Substitutions in a nanobody against a Chloroflexota nucleotidyltransferase domain

The site on this target, a nucleotidyltransferase domain-containing protein from Chloroflexota, posed a mixed chemical problem. Aspartates, which are costly to bury without partners, lay beside hydrophobic side chains, and a nearby helix offered a further, largely nonpolar surface. A nanobody had to accommodate both kinds of chemistry at once.

Target sequence: MNTVAHSMEEGHTADEFAPYIAGLVRRERARRRRMRQRATQALEAARAAADLLRRRYGATRVRLFGSVLHPERFHERSDVDLAVEGLAPQDYLSAWATVNGSGAEFEIDLVDPRDCSPYIWEAVEREGVEI

Starting nanobody: QVQLVETGGGLVQAGGSLRLSCAASGNTFSLMIPGWYRQAPGKQRELVAAIDTNGRTAYADSVQGRFTISRDNAKNAVYLQMNSLTPEDTAVYFCNARWGKYLYPDEEGAYWGQGTQVTVSS

Here is the predicted structure of the unmutated complex.
Amino acid sequence: MNTVAHSMEEGHTADEFAPYIAGLVRRERARRRRMRQRATQALEAARAAADLLRRRYGATRVRLFGSVLHPERFHERSDVDLAVEGLAPQDYLSAWATVNGSGAEFEIDLVDPRDCSPYIWEAVEREGVEI
Amino acid sequence: QVQLVETGGGLVQAGGSLRLSCAASGNTFSLMIPGWYRQAPGKQRELVAAIDTNGRTAYADSVQGRFTISRDNAKNAVYLQMNSLTPEDTAVYFCNARWGKYLYPDEEGAYWGQGTQVTVSS
């Protein structure tokens, strides 16, 4: 529960606020359910992409990182971020095109953790999840 | 802010060729990764081709060997040469450009043109 629920406890006689507060709670709960469902779908897309990257491109290690690991921050336009090893630098664009083929619901970003900003490298090493 | 304008679409006979052009506004195009997408009636939009900042290219399997993407950073332009066209290539073709966000983390999203119709008659 949240700040809205806390306010309702304090406002025993605030009947005029009740419909407004209930509406806020309902909308926030619905949003969180949608984002959890979307995060699950993003994970499924990530696993499918990792399998394809291993099969077609010989990827040796695929790690998921970024917002998909944090459902509370995951939103409708969030990308799926994959750190991919075992590909030559020239193969990343082709791999990207393959995993983001027709009808992709999520944009899947591929990064070589050794050829990206130090900020991204640190995030992959700190919290990247093998998939 | 980047604006993209596609030109070069039209009607062509099967087996023919067309060259699409996409002009970009602004001074950041050379840092971006442009591509071409297409959407046929009743189908989802699909990636056709992309070209990175180093000139590496990627193509959908359905167009490999027939289409060629190229870019000219001095002119802020990306091109799609389409050869051996078939009726299955009929679609609205969209130019897009996106940031390499892991090199430019303060830049987000992709920019899209309004599209140009390509119709291949049998």
């Amino acid at each position: 529960m949240n700040t809205v629920a806390h306010s309702m406890e304090e406002g025993h006689t605030a009947d005029e606020f009740a419909p407004y507060i209930a509406g806020l709670v309902r909308r926030e709960r619905a949003r969180r359910r949608r984002m959890r469902q979307r995060a699950t779908q993003a994970l499924e897309a990530a696993r499918a992409a990792a399998d394809l990257l291993r099969r077609r491109y010989g990827a040796t290690r695929v790690r998921l990182f970024g917002s998909v690991l944090h459902p509370e921050r995951f939103h409708e336009r969030s990308d799926v971020d994959l750190a991919v090893e075992g590909l030559a630098p020239q193969d990343y664009l082709s791999a990207w095109a393959t995993v983001n083929g027709s009808g992709a619901e999520f944009e899947i970003d591929l990064v070589d953790p050794r050829d990206c900003s130090p900020y991204i490298w640190e995030a992959v090493e700190r919290e990247g999840v093998e998939i | 802010q980047v604006q993209l304008v596609e030109t070069g679409g039209g009607l062509v006979q099967a087996g023919g060729s067309l060259r699409l052009s996409c002009a970009a506004s602004g001074n950041t195009f050379s840092l971006m990764i442009p591509g071409w997408y297409r959407q046929a009636p009743g189908k989802q939009r699909e990636l056709v081709a992309a070209i990175d900042t180093n000139g590496r290219t990627a193509y959908a399997d359905s167009v490999q060997g027939r289409f060629t993407i190229s870019r000219d950073n001095a002119k802020n332009a990306v091109y799609l040469q389409m050869n051996s066209l078939t009726p299955e290539d009929t679609a609205v073709y969209f130019c897009n450009a996106r940031w390499g966000k892991y090199l430019y983390p303060d830049e987000e999203g992709a920019y899209w043109g309004q599209g140009t119709q390509v119709t291949v008659s049998s």

All structures and outcomes here were computed, so every verdict rests on a predicted interface and none on a measured affinity. Residues are numbered sequentially along each chain, without an antibody numbering scheme.

In the starting model, the binder's framework residue L47 lay against target W96 and A97, while CDR2 covered target Q90, L93 and S94. In CDR3, K101 paired with target D79, D81 and D109, and Y102 rested among target F65, V111 and I120. Each variant was made from, and compared with, the best design up to that point, called the template.

1. L103K, in CDR3, improved predicted binding. The leucine had only grazed target D115 and C116, whereas the lysine lay along D115 and formed a salt bridge with it. Binder Y102 also picked up contact with target L110. Giving the aspartate a positive partner in place of a hydrocarbon neighbour probably explained the gain, and K103 entered the template.

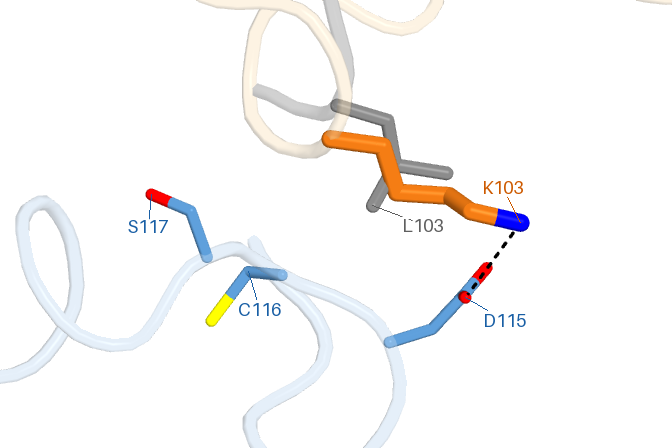
L103K beside target D115, C116 and S117, with the old side chain in gray, the new one in orange and target residues in blue. The close-ups each come from a single predicted structure, whose polar contacts are dashed; the discussion ignores those that don't recur across predictions.

2. With T57W, in CDR2, the binder was predicted to hold the target less firmly. The threonine had brushed target L93, and the tryptophan merely brushed L93 and S94. The large ring thus found no real packing, although these slight contacts did not explain the decline. T57 was retained.

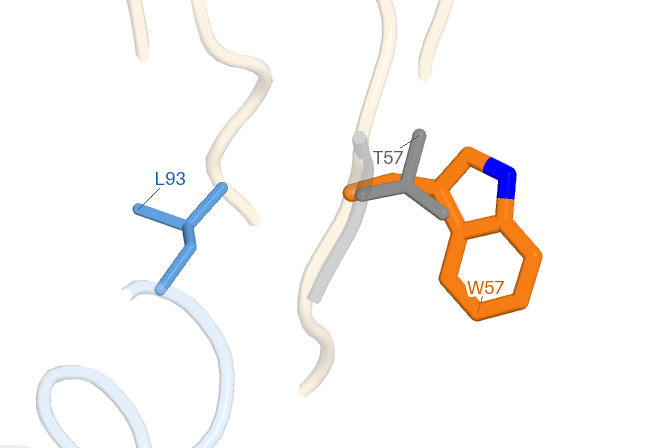
T57W near target L93.

3. Given Y102P, in CDR3, the binder was expected to bind far worse. The tyrosine had packed against target F65, D81, D109, L110, V111, C116 and I120, hydrogen-bonded to D81, and made a backbone-to-backbone hydrogen bond with S117. The proline variant could not be placed reliably on the target. Proline lacks both the aromatic ring and a backbone NH, and it restricts the loop's shape, any of which could have mattered. Y102 stayed.

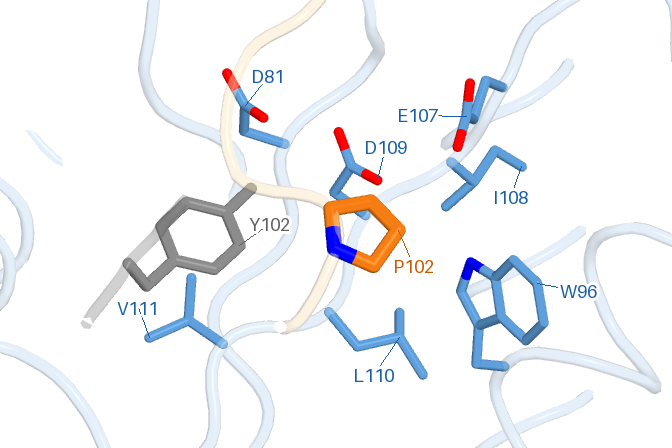
Y102P laid onto the template's pose, with target D81, W96, D109, L110 and V111 among the residues drawn.

4. For G100N, in CDR3, the prediction in a word was better. The glycine had made no persistent contact, while the asparagine hydrogen-bonded to the backbone of target D115. A short polar side chain apparently suited this spot, securing the loop at the same target residue that binder K103 engaged. N100 was carried forward.

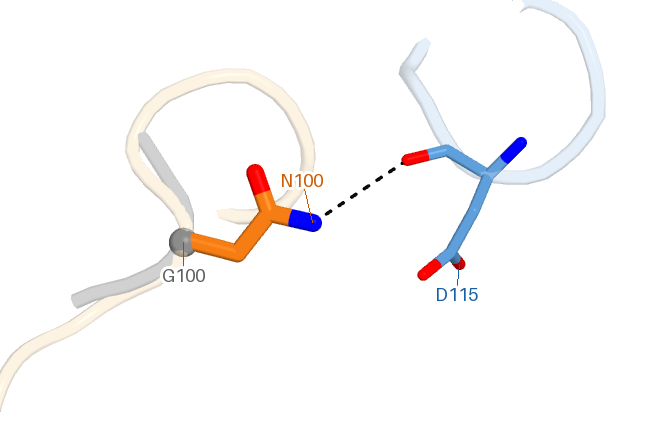
G100N beside target D115.

5. Y102F produced predicted binding about equivalent to the template's. Removing the hydroxyl cost the hydrogen bond to target D81, and contacts with L110 and C116 also lapsed. The ring still packed against F65, D81, D109, V111 and I120, the backbone bond to S117 survived, and binder D52 gained contact with target L93. This suggested that the ring mattered more than its hydroxyl. The template kept tyrosine.

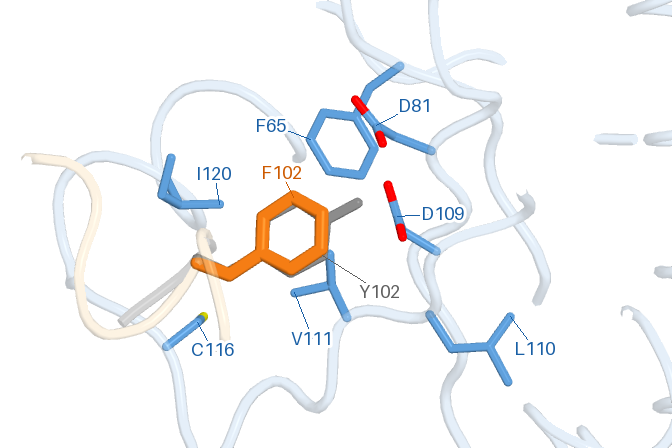
Y102F among target F65, D81, D109, L110, V111, C116 and I120.

6. N100F brought a decline in computed affinity. The asparagine's hydrogen bond to the target D115 backbone disappeared, and the phenylalanine found no lasting contact in exchange. Its side chain has no amide to offer, which fitted the idea that this position rewarded a polar contact over bulk. N100 remained.

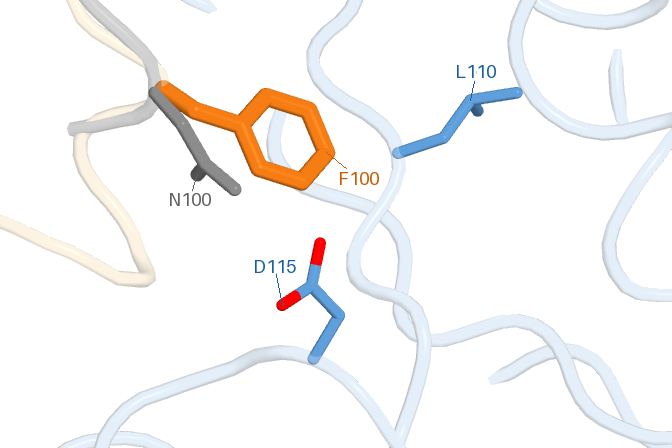
N100F near target L110 and D115.

7. Y102H with E107L, both in CDR3, greatly impaired predicted binding. The histidine preserved the hydrogen bonds to target D81 and S117 and still touched F65, V111 and I120, but lost D109, L110 and C116. Binder N100 also lost its bond to target D115. Binder position 107 made no stable contact as either glutamate or leucine. A smaller, more polar ring may have filled the site poorly, or removing the glutamate may have altered the loop; the pair could not distinguish these. Neither was kept.

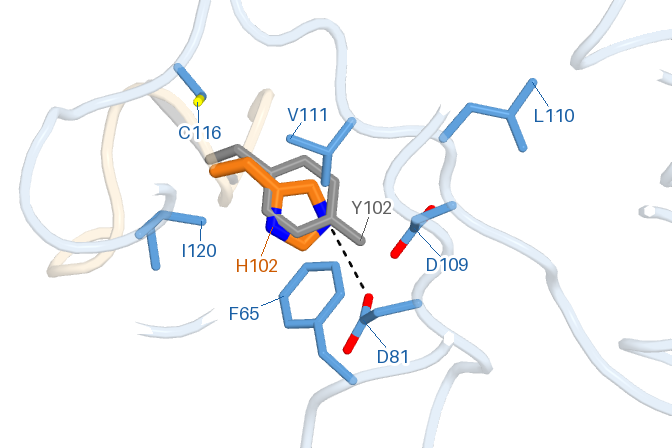
Y102H among target F65, D81, D109, L110, V111, C116 and I120.

8. With L31R in CDR1 and N100K in CDR3, the modelled binder held the target less firmly. Position 31 had no consistent contact before or after. K100 traded the asparagine's hydrogen bond to the target D115 backbone for a salt bridge with its side chain. Since binder K103 already served that aspartate, another lysine may have added little, though the arginine could also have been responsible. The template was unchanged.

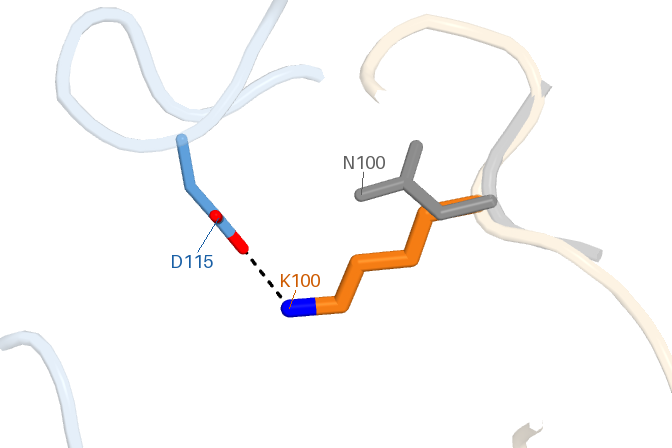
N100K beside target D115.

9. Given R56N in CDR2 and R98K in CDR3, the binder was expected to bind better. R56 had packed against target P89 and Q90, and the shorter asparagine kept only Q90. K98 stayed against target W96 but lacked the arginine's salt bridge to D109. The contacts, which only diminished, did not account for the gain, and neither substitution could be credited alone. Both entered the template.

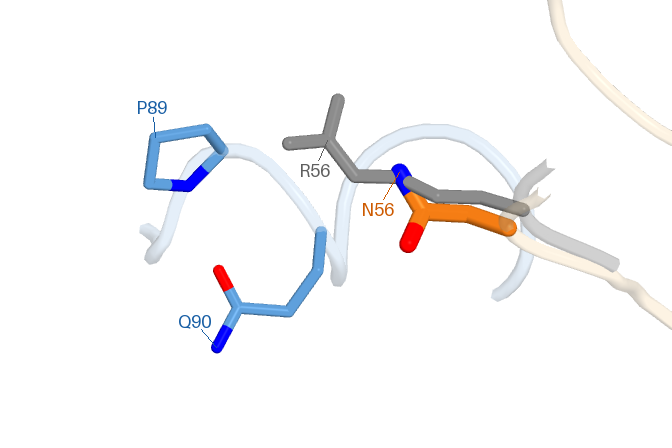
R56N beside target P89 and Q90.

10. For M32K, in CDR1, the predicted verdict was much worse. Neither methionine nor lysine made sustained contact with the target, so the interface offered no direct explanation. The methionine may have supported the binder's own loops in a way that a charged side chain could not. M32 was retained.

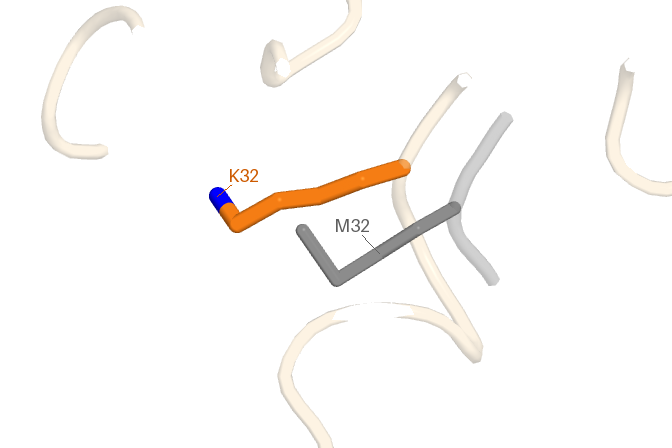
M32K, with no target residue close enough to be drawn.

11. N56F with K98R produced essentially equivalent predicted binding. The phenylalanine kept target Q90 and regained P89, while the arginine lay against W96 as the lysine had. Arginine at 98 was therefore compatible with the template's level of predicted binding, at least alongside F56, although opposing effects could have cancelled. N56 and K98 stayed.

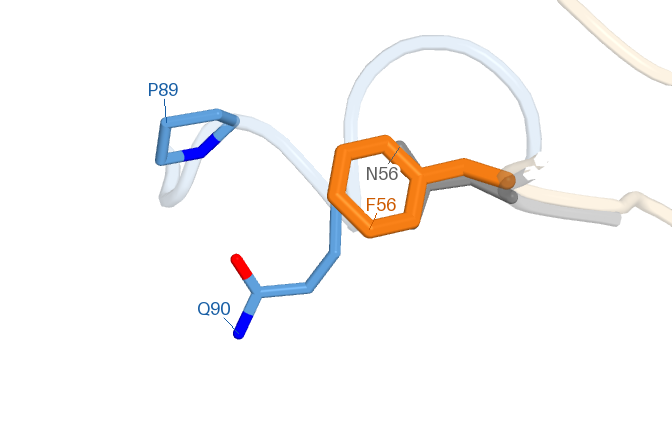
N56F beside target P89 and Q90.

12. T53S, in CDR2, made no appreciable difference to computed affinity. Neither residue engaged the target in any lasting way, and the substitution removed only a methyl group while preserving the hydroxyl. The template kept T53.

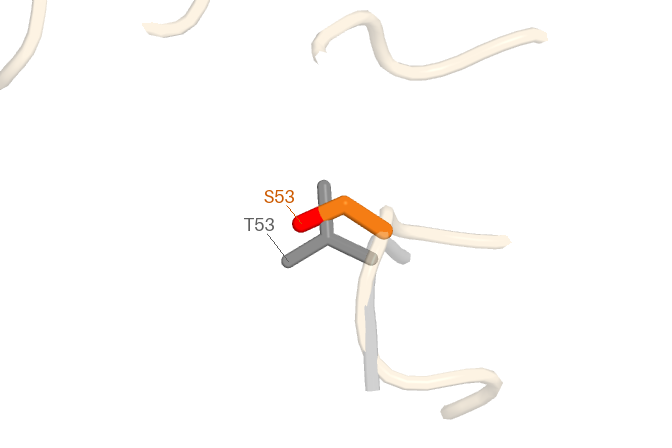
T53S, with no target residue near enough to be shown.

13. A58L, in CDR2, severely impaired predicted binding. The alanine had fitted against L93 and S94 on the target helix. The leucine touched these and reached A97 as well, but binder L47 lost its packing against target W96 and A97. The larger side chain probably acted as a wedge, holding the framework off the helix, so that its extra contact came at a neighbour's expense. A58 remained.

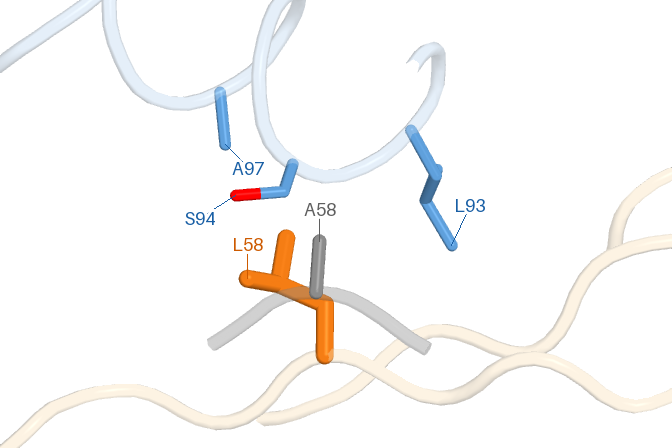
A58L against target L93, S94 and A97.

14. With Y102V, the binder was predicted to hold the target far less firmly. The valine touched only target V111 and C116, giving up the rest of the tyrosine's packing and its hydrogen bonds to D81 and S117. Binder K103 also lost its salt bridge to target D115. Hydrophobicity alone seemed insufficient: a short, branched side chain could not span the site and apparently unsettled the adjoining loop. The substitution was discarded.

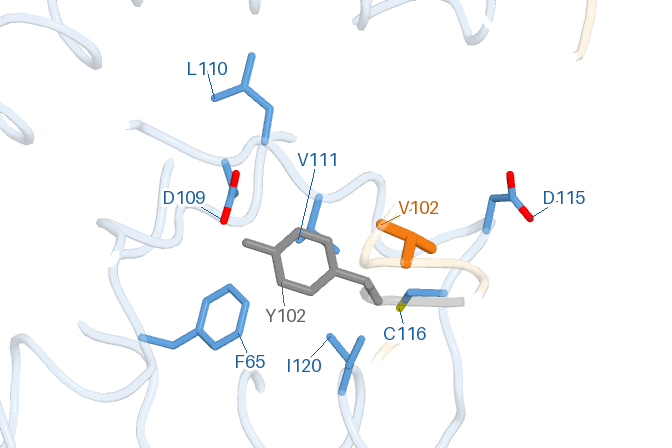
Y102V among target F65, D109, L110, V111, D115, C116 and I120.

15. Given Y102F, now on the template carrying N56 and K98, the binder was expected to bind about the same. The hydrogen bond to target D81 and the contact with L110 were again lost, while the remaining ring packing and the backbone bond to S117 persisted. The hydroxyl thus appeared dispensable in both backgrounds. Y102 stayed.

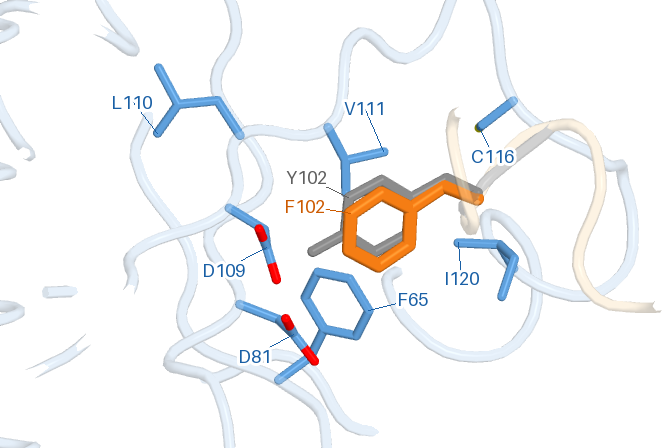
Y102F with target F65, D81, D109, L110, V111, C116 and I120 around it.

16. For Y102R, the prediction came down to worse. The arginine formed salt bridges with target D81 and D109 and kept both V111 and the backbone bond to S117, but abandoned F65, L110 and I120. Meanwhile, binder K101 lost its salt bridge to D81 and its packing on D109. The arginine seemed to compete for aspartates that already had a partner, while leaving hydrophobic surface uncovered. It was not adopted.

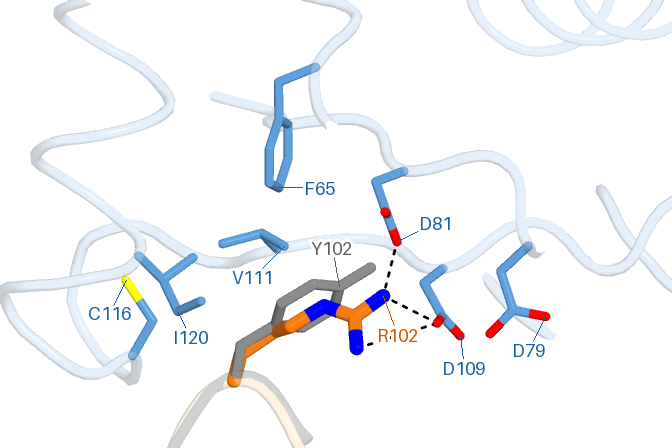
Y102R among target F65, D79, D81, D109, V111, C116 and I120.

The best design overall was variant 9, carrying R56N, R98K, G100N and L103K. It was predicted to bind far better than the starting nanobody, with a confidently modelled interface. The N100 hydrogen bond seen earlier was not among its final contacts, so that explanation deserves some caution.

Final nanobody: QVQLVETGGGLVQAGGSLRLSCAASGNTFSLMIPGWYRQAPGKQRELVAAIDTNGNTAYADSVQGRFTISRDNAKNAVYLQMNSLTPEDTAVYFCNAKWNKYKYPDEEGAYWGQGTQVTVSS

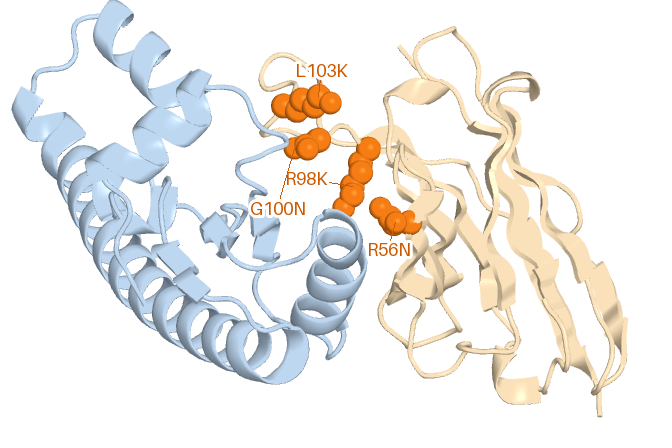
The whole final complex, with the target in pale blue, the binder in pale orange and the side chains that differ from the start as orange spheres.

Taken together, the predictions favored a large, uncharged aromatic ring at binder position 102, either tyrosine or phenylalanine, covering target F65, V111 and I120 with its backbone bonded to S117. Lysines flanked it: K101, never itself substituted, served target D79, D81 and D109, and K103 served D115. Asparagine was the preferred residue among those tried at 100. At the target helix, the models favored a small residue at binder position 58, leaving L47 against target W96 and A97, with A50 and D52 on L93. N56 on target Q90 and K98 on W96 were favored as a pair, though F56 with R98 did about as well. The predictions argued against proline, valine or arginine at 102, added bulk at 57 or 58, phenylalanine at 100, and lysine in place of M32, even though that residue made no lasting contact with the target.